A histidine, flanked by a glutamate and a lysine, offers the only aromatic ring in this site on a helix-turn-helix transcriptional regulator from Eubacteriales. All structures and binding outcomes here are computed predictions, not laboratory measurements.

Target sequence: MCITTKLRTLRLEYGVSLTELAERGGVSNQLISRMELGDVPRTEHKEVLAAAALSGVIAARRASLDGLERNYQASKGQLLIPMEDNDHEL

Starting minibinder, 93 residues: SSEEKAKEAFKEAYKTAKEYLKAKAEGNPEELKKKEEFLGRLKKIAKKIEEESAEEAREKYLYLIALLLLIVNNGDEEAEKKILKFIKEEEKQ

Predicted starting complex, target first:
């Protein structure tokens, strides 16, 4: 039997890396990994840490999509204009 | 004391969080700069937490950082009440 948490289920379902979740929550990768695998006691403080991490990811994703939408609206009918490829990042 | 320095650090981080939220709500062109100031203060606190060997104190400070993140990202009113309670207890000296 593998024990997991709702946090891990949601993270995997929405394609969130462990590193992003930890970074957005201000915790180490080790701590967030142990929390999402159920390897630490469930406490109110740990619930708040998990909430902060996940909400931080949500906020970052929302800001990114808002930015994309603004750039799309500003590009009215010009999405296929050529751009210099020096700006793309691999 | 160590606790008084922590309260001051969190007070400053809270102040920058509020300045960022105000700039964001107003569409202020300095929004990104205010956000970076807030995050910079959080990084300073997180770095000092790594130096703290007392587990109970580390858990408390990680929790307080999480409260600030909930305020900034969600406008979480309960988190704001909790952080203000921690900060304002210093004023009784």
């Amino acid at each position: 039997m593998c024990i997991t948490t709702k946090l891990r289920t949601l993270r995997l379902e929405y394609g969130v890396s462990l590193t992003e979740l930890a970074e957005r929550g201000g915790v180490s990768n080790q701590l967030i990994s142990r929390m999402e695998l159920g390897d630490v006691p469930r406490t109110e403080h740990k619930e708040v840490l998990a909430a902060a991490a996940l909400s931080g990811v949500i906020a970052a994703r929302r800001a990114s999509l808002d930015g994309l939408e603004r750039n799309y609206q500003a590009s009215k009918g010009q999405l296929l204009i050529p751009m210099e490829d020096n700006d793309h990042e691999l | 004391s160590s606790e008084e320095k922590a309260k001051e650090a969190f007070k400053e981080a809270y102040k920058t969080a509020k300045e960022y939220l105000k700039a964001k709500a107003e569409g202020n062109p300095e929004e990104l700069k205010k956000k970076e100031e807030f995050l910079g203060r959080l990084k300073k606190i997180a770095k000092k937490i790594e130096e703290e060997s007392a587990e109970e104190a580390r858990e408390k400070y990680l929790y307080l950082i999480a409260l600030l993140l909930l305020i900034v990202n969600n406008g979480d009113e309960e988190a704001e009440k909790k952080i203000l309670k921690f900060i304002k207890e210093e004023e009784k000296q």

Each round makes one replacement in the baseline, the best binder so far.

## Round 1: Lys43Tyr

Problem: Is Lys43Tyr, in helix 2, an improvement or a regression in predicted binding?

Solution: A regression. Lys43 has no steady partner on the target, and the variant cannot be placed reliably, so contacts do not explain the loss.

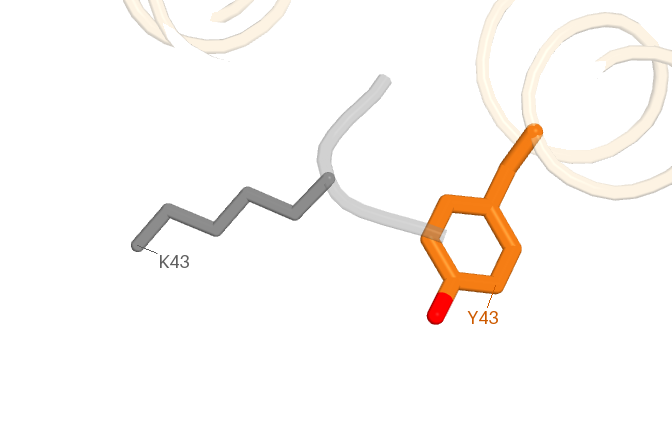
Lys43Tyr laid onto the baseline pose, old side chain gray and new orange, with no target residue (otherwise blue) near enough to draw. In every panel, a dashed line is a polar contact in that particular model; the text counts only contacts that most of the models share.

## Round 2: Thr16Ile

Problem: Is Thr16Ile, in helix 1, expected to bind better than the baseline?

Solution: No, it is on par, and the baseline stays. Neither side chain steadily touches the target. Elsewhere, target Arg24 gains a salt bridge with binder Glu36 but also meets the like-charged binder Lys43, while binder Leu69 loses target Gly25. These changes may cancel.

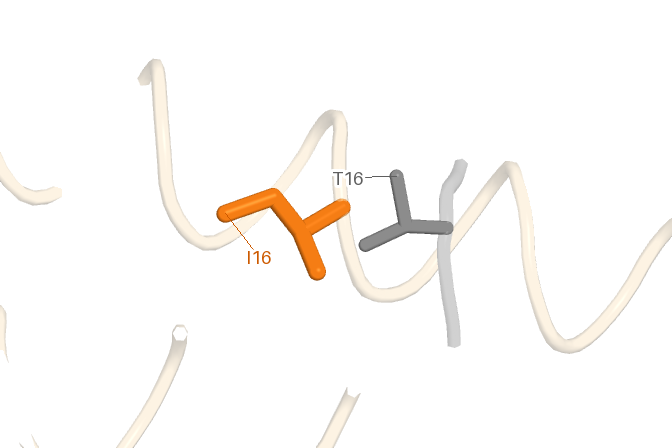
Thr16Ile, with no target residue near enough to draw.

## Round 3: Glu59Asp

Problem: Is Glu59Asp, in helix 3, predicted to bind worse than the baseline?

Solution: No, better, and it is carried forward. Aspartate keeps glutamate's salt bridge to target Lys46 and adds packing and a hydrogen bond with target His45. Binder Lys43, Ala46 and Glu50 also gain contacts with target Glu23, Gly26 and Ser28, respectively. The shorter acid may let the proteins settle closer.

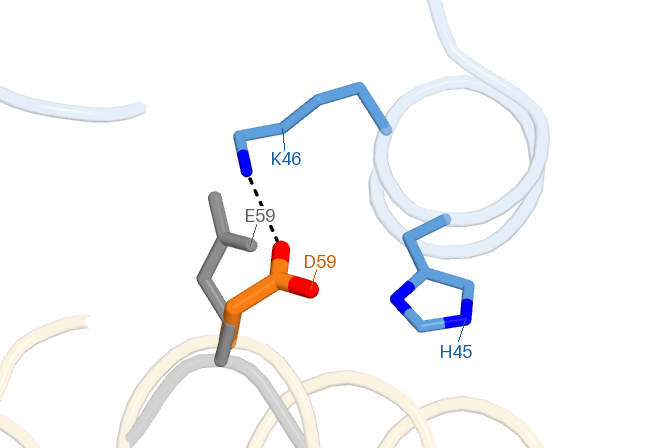
Glu59Asp with target His45 and Lys46.

## Round 4: Lys43Tyr

Problem: With Asp59 in the binder, does Lys43Tyr raise predicted affinity?

Solution: No, it lowers it sharply. Lys43 now rests against target Glu23 and forms a salt bridge with it. Neutral tyrosine cannot keep that pairing, which may contribute, though it also fares poorly in round 1 with no bridge to lose. No dependable pose emerges.

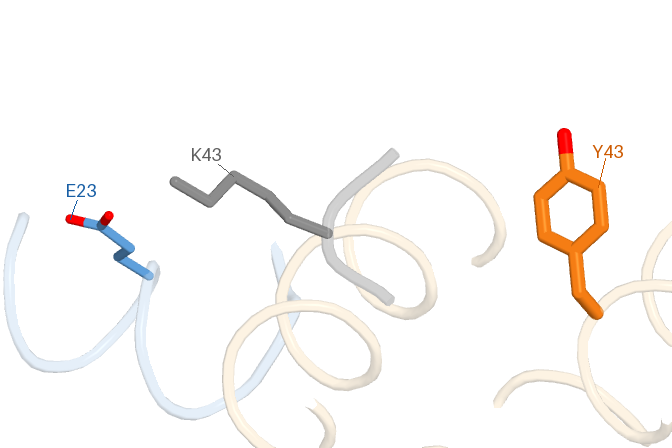
Lys43Tyr laid onto the baseline pose, beside target Glu23.

## Round 5: Lys82Asp

Problem: Does Lys82Asp, in helix 4, improve modelled binding?

Solution: No, it makes it far worse, leaving the binder's placement uncertain. Lys82 forms a salt bridge with target Glu44, so reversing its charge probably turns attraction into repulsion.

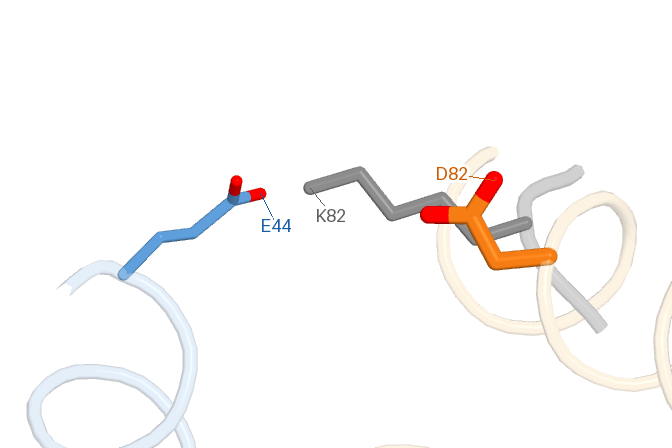
Lys82Asp laid onto the baseline pose, beside target Glu44.

## Round 6: Leu70Phe

Problem: Does Leu70Phe, in helix 3, represent an advance in predicted binding?

Solution: No, a large regression. Leu70 lies against target Ala51 and Ala52, whose small side chains let a helix approach closely. A rigid phenyl ring may not fit there, and the variant has no convincing docked arrangement.

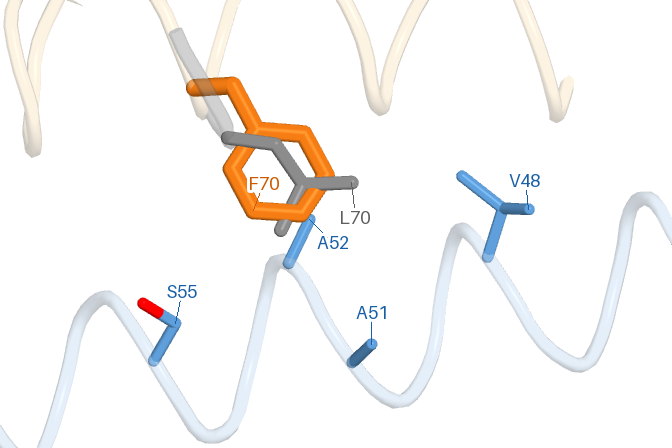
Leu70Phe with target Val48, Ala51, Ala52 and Ser55.

## Round 7: Glu50Trp

Problem: Does Glu50Trp, in helix 2, move computed binding forward or backward?

Solution: Far backward, with no trustworthy pose. Glu50 sits against target Ser28 and hydrogen-bonds to its backbone and side chain. Bulky tryptophan lacks oxygens to accept such bonds, a likely reason for the loss.

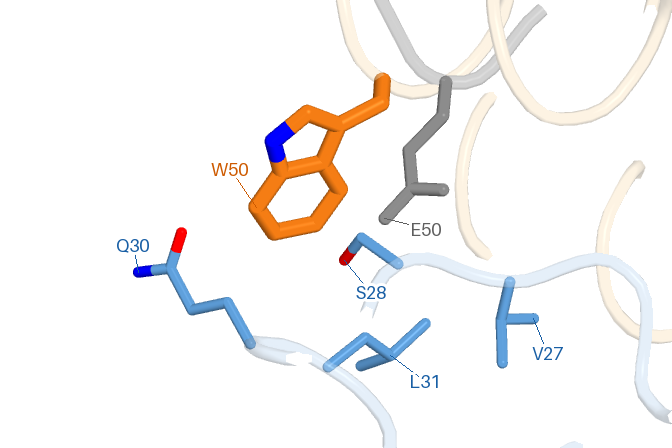
Glu50Trp laid onto the baseline pose, with target Val27, Ser28, Gln30 and Leu31.

## Round 8: Thr16Ile

Problem: Is Thr16Ile a predicted improvement over the baseline carrying Asp59?

Solution: Yes, and it joins the baseline. Position 16 still makes no lasting target contact. Binder Glu36 gains a salt bridge to target Arg24, while binder Lys43 gives up its bridge to target Glu23 and lies against Arg24 despite their like charges. The more hydrophobic isoleucine may adjust the binder's own packing. Comparison with round 2 suggests that the benefit depends on Asp59.

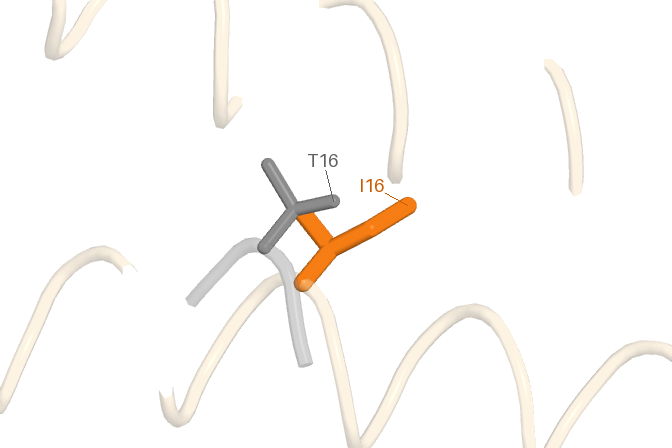
Thr16Ile, with no target residue within drawing range.

## Round 9: Glu50Leu

Problem: Should we expect Glu50Leu to bind worse than the baseline?

Solution: Yes, far worse, and the complex becomes uncertain. Glu50 now touches target Val27, Ser28 and Leu31 while still hydrogen-bonding to Ser28. Leucine could offer only packing, which suggests that the polar bonds matter.

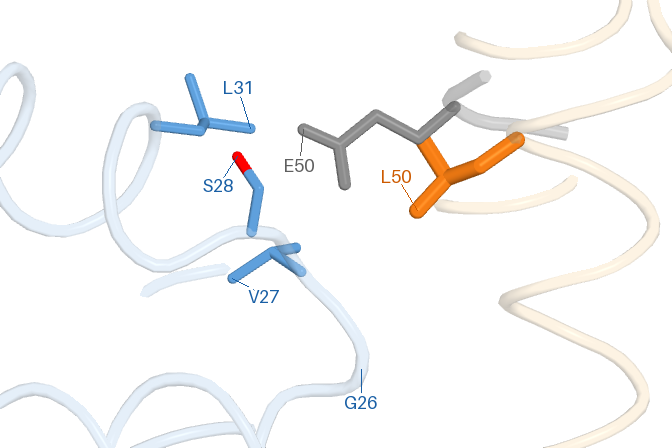
Glu50Leu with target Gly26, Val27, Ser28 and Leu31.

## Round 10: Tyr63Asn

Problem: Does Tyr63Asn, in helix 3, bring a gain in computed affinity?

Solution: No, a steep loss. Tyr63 packs against target His45 and Val48. Small, polar asparagine probably cannot cover that surface, and the variant finds no reliable position.

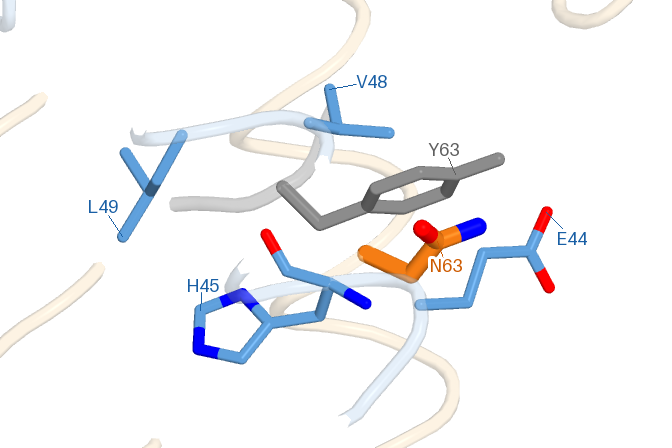
Tyr63Asn with target Glu44, His45, Val48 and Leu49.

## Round 11: Leu69Ile

Problem: Does Leu69Ile, in helix 3, strengthen predicted binding?

Solution: No, it weakens it. Leucine touches both Gly25 and Ala52 of the target, whereas isoleucine keeps only Ala52. Branching nearer the backbone seems to cost the reach needed to span both.

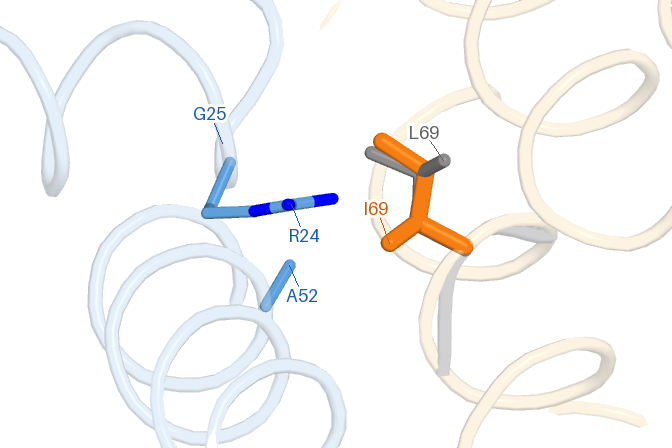
Leu69Ile with target Arg24, Gly25 and Ala52.

## Round 12: Leu69Val

Problem: Does Leu69Val represent an improvement in modelled binding?

Solution: No, a regression. Valine likewise keeps target Ala52 and loses Gly25, and binder Glu50 also slips off target Val27. A second side chain branched near the backbone thus supports the argument about reach.

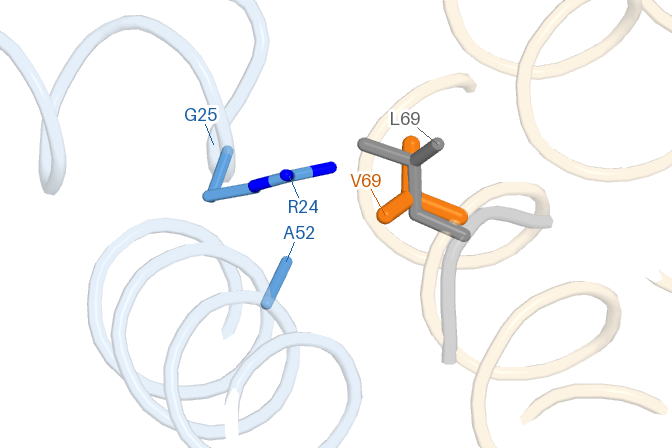
Leu69Val with target Arg24, Gly25 and Ala52.

## Round 13: Ala46Trp

Problem: For predicted binding, is Ala46Trp, in helix 2, a gain or a setback?

Solution: A large setback. Binder Ala46 nestles against Gly26 in a target loop. Glycine allows a close approach that probably leaves no room for tryptophan, and the variant cannot be docked with confidence.

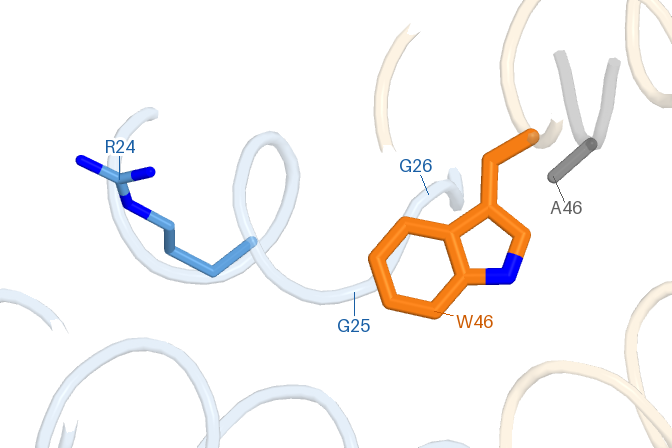
Ala46Trp with target Arg24, Gly25 and Gly26.

## Round 14: Tyr63Gln

Problem: Is Tyr63Gln expected to improve on the baseline's binding?

Solution: No, it is a long step backward, without a credible pose. Glutamine reaches farther than asparagine but apparently still cannot replace a flat ring against target His45 and Val48.

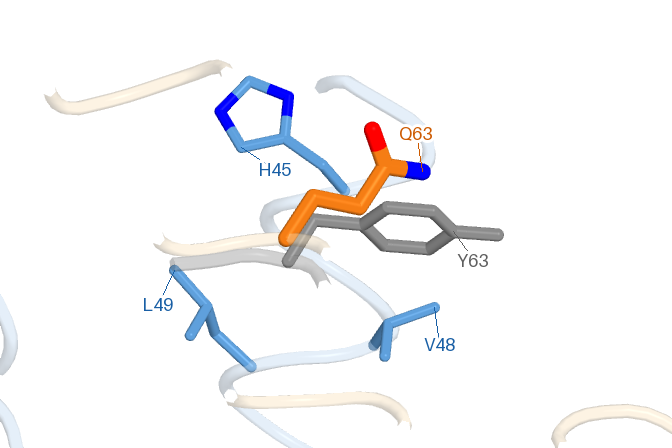
Tyr63Gln with target His45, Val48 and Leu49.

## Round 15: Glu50Gln

Problem: Is Glu50Gln predicted to bind less well than the baseline?

Solution: Yes, less well. Glutamine keeps the contact with target Val27 and the hydrogen bond to the backbone of target Ser28. It loses the bond to that serine's side chain, along with packing on Ser28 and Leu31. The loop seems to prefer a carboxylate's two accepting oxygens to an amide's one.

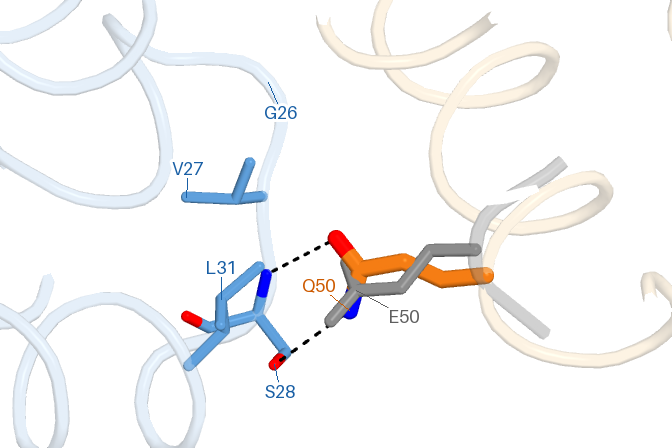
Glu50Gln with target Gly26, Val27, Ser28 and Leu31.

## Round 16: Lys43Tyr

Problem: With Ile16 and Asp59 in the binder, does Lys43Tyr raise predicted affinity?

Solution: Yes, and the variant becomes the baseline. Lys43 lies against target Arg24 and Gly26, bringing two positive charges together. Tyrosine keeps both contacts, adds target Glu23 and hydrogen-bonds to Arg24, plausibly trading repulsion for attraction. Only Ile16 distinguishes this variant from that of round 4, so it appears to create the setting tyrosine needs.

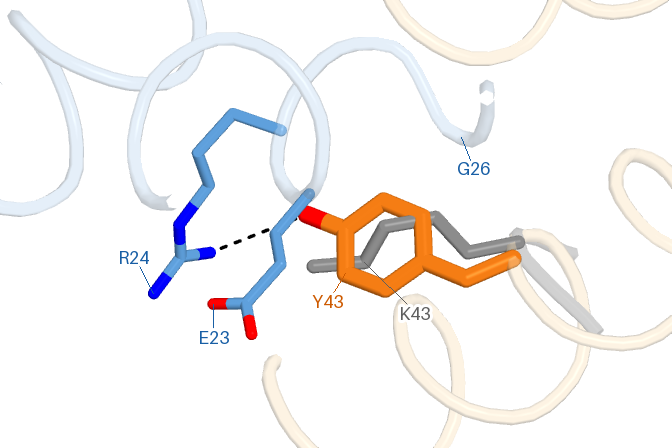
Lys43Tyr with target Glu23, Arg24 and Gly26.

## Round 17: Tyr63Thr

Problem: Does Tyr63Thr improve computed binding?

Solution: No, it makes it much worse. Threonine still touches target Val48 but exchanges packing on target His45 for a hydrogen bond. Binder Tyr43 also loses target Gly26, and binder Lys47 loses target Gly26 and Val27. The ring at 63 may therefore help seat helix 2 as well.

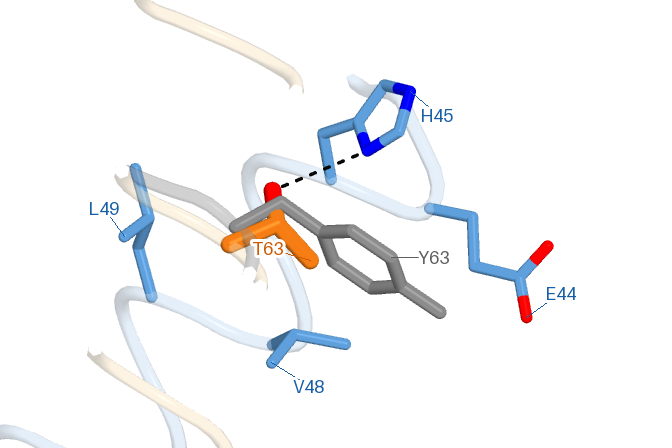
Tyr63Thr with target Glu44, His45, Val48 and Leu49.

## Round 18: Tyr63Asp

Problem: Does Tyr63Asp represent progress in predicted binding?

Solution: No, a severe regression, with no dependable complex. Aspartate removes the ring that covers target His45 and Val48, and burying its charge beside valine may add a further cost.

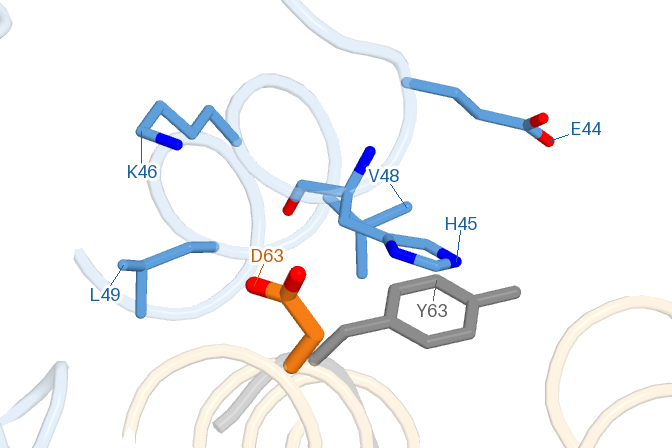
Tyr63Asp with target Glu44, His45, Lys46, Val48 and Leu49.

## What the target wants

The best design carries Thr16Ile, Lys43Tyr and Glu59Asp. It is predicted to bind far better than the start, through a confidently modelled interface.

Final sequence: SSEEKAKEAFKEAYKIAKEYLKAKAEGNPEELKKKEEFLGRLYKIAKKIEEESAEEARDKYLYLIALLLLIVNNGDEEAEKKILKFIKEEEKQ

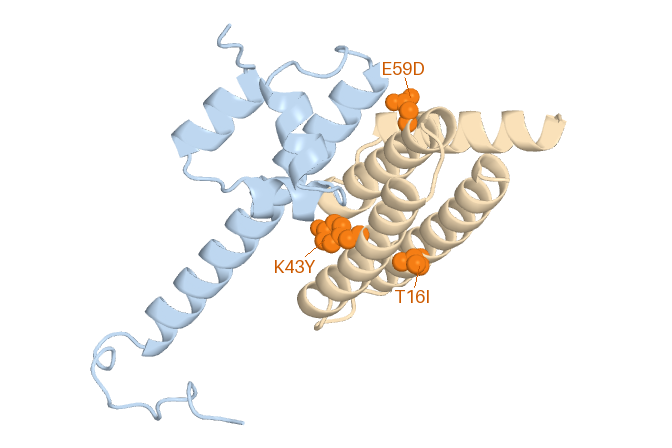
The final complex, target pale blue and binder pale orange, with binder Ile16, Tyr43 and Asp59 as orange spheres.

On binder helix 3, the predictions favor tyrosine at 63 against target His45 and Val48, leucines at 69 and 70 around target Ala52, and a short acid at 59 for target His45 and Lys46. On helix 4, they favor a positive charge at 82 opposite target Glu44.

On helix 2, they favor glutamate at 50 for target Ser28, a small residue at 46 against target Gly26, and tyrosine at 43, which joins binder Glu36 at target Arg24. Context matters: in the binder, Tyr43 helps only once Ile16 is present, and Ile16 only once Asp59 is.

The predictions argue against bulky rings at binder positions 46 and 70, branching near the backbone at 69, smaller polar residues at 63, loss of the carboxylate at 50 and charge reversal at 82.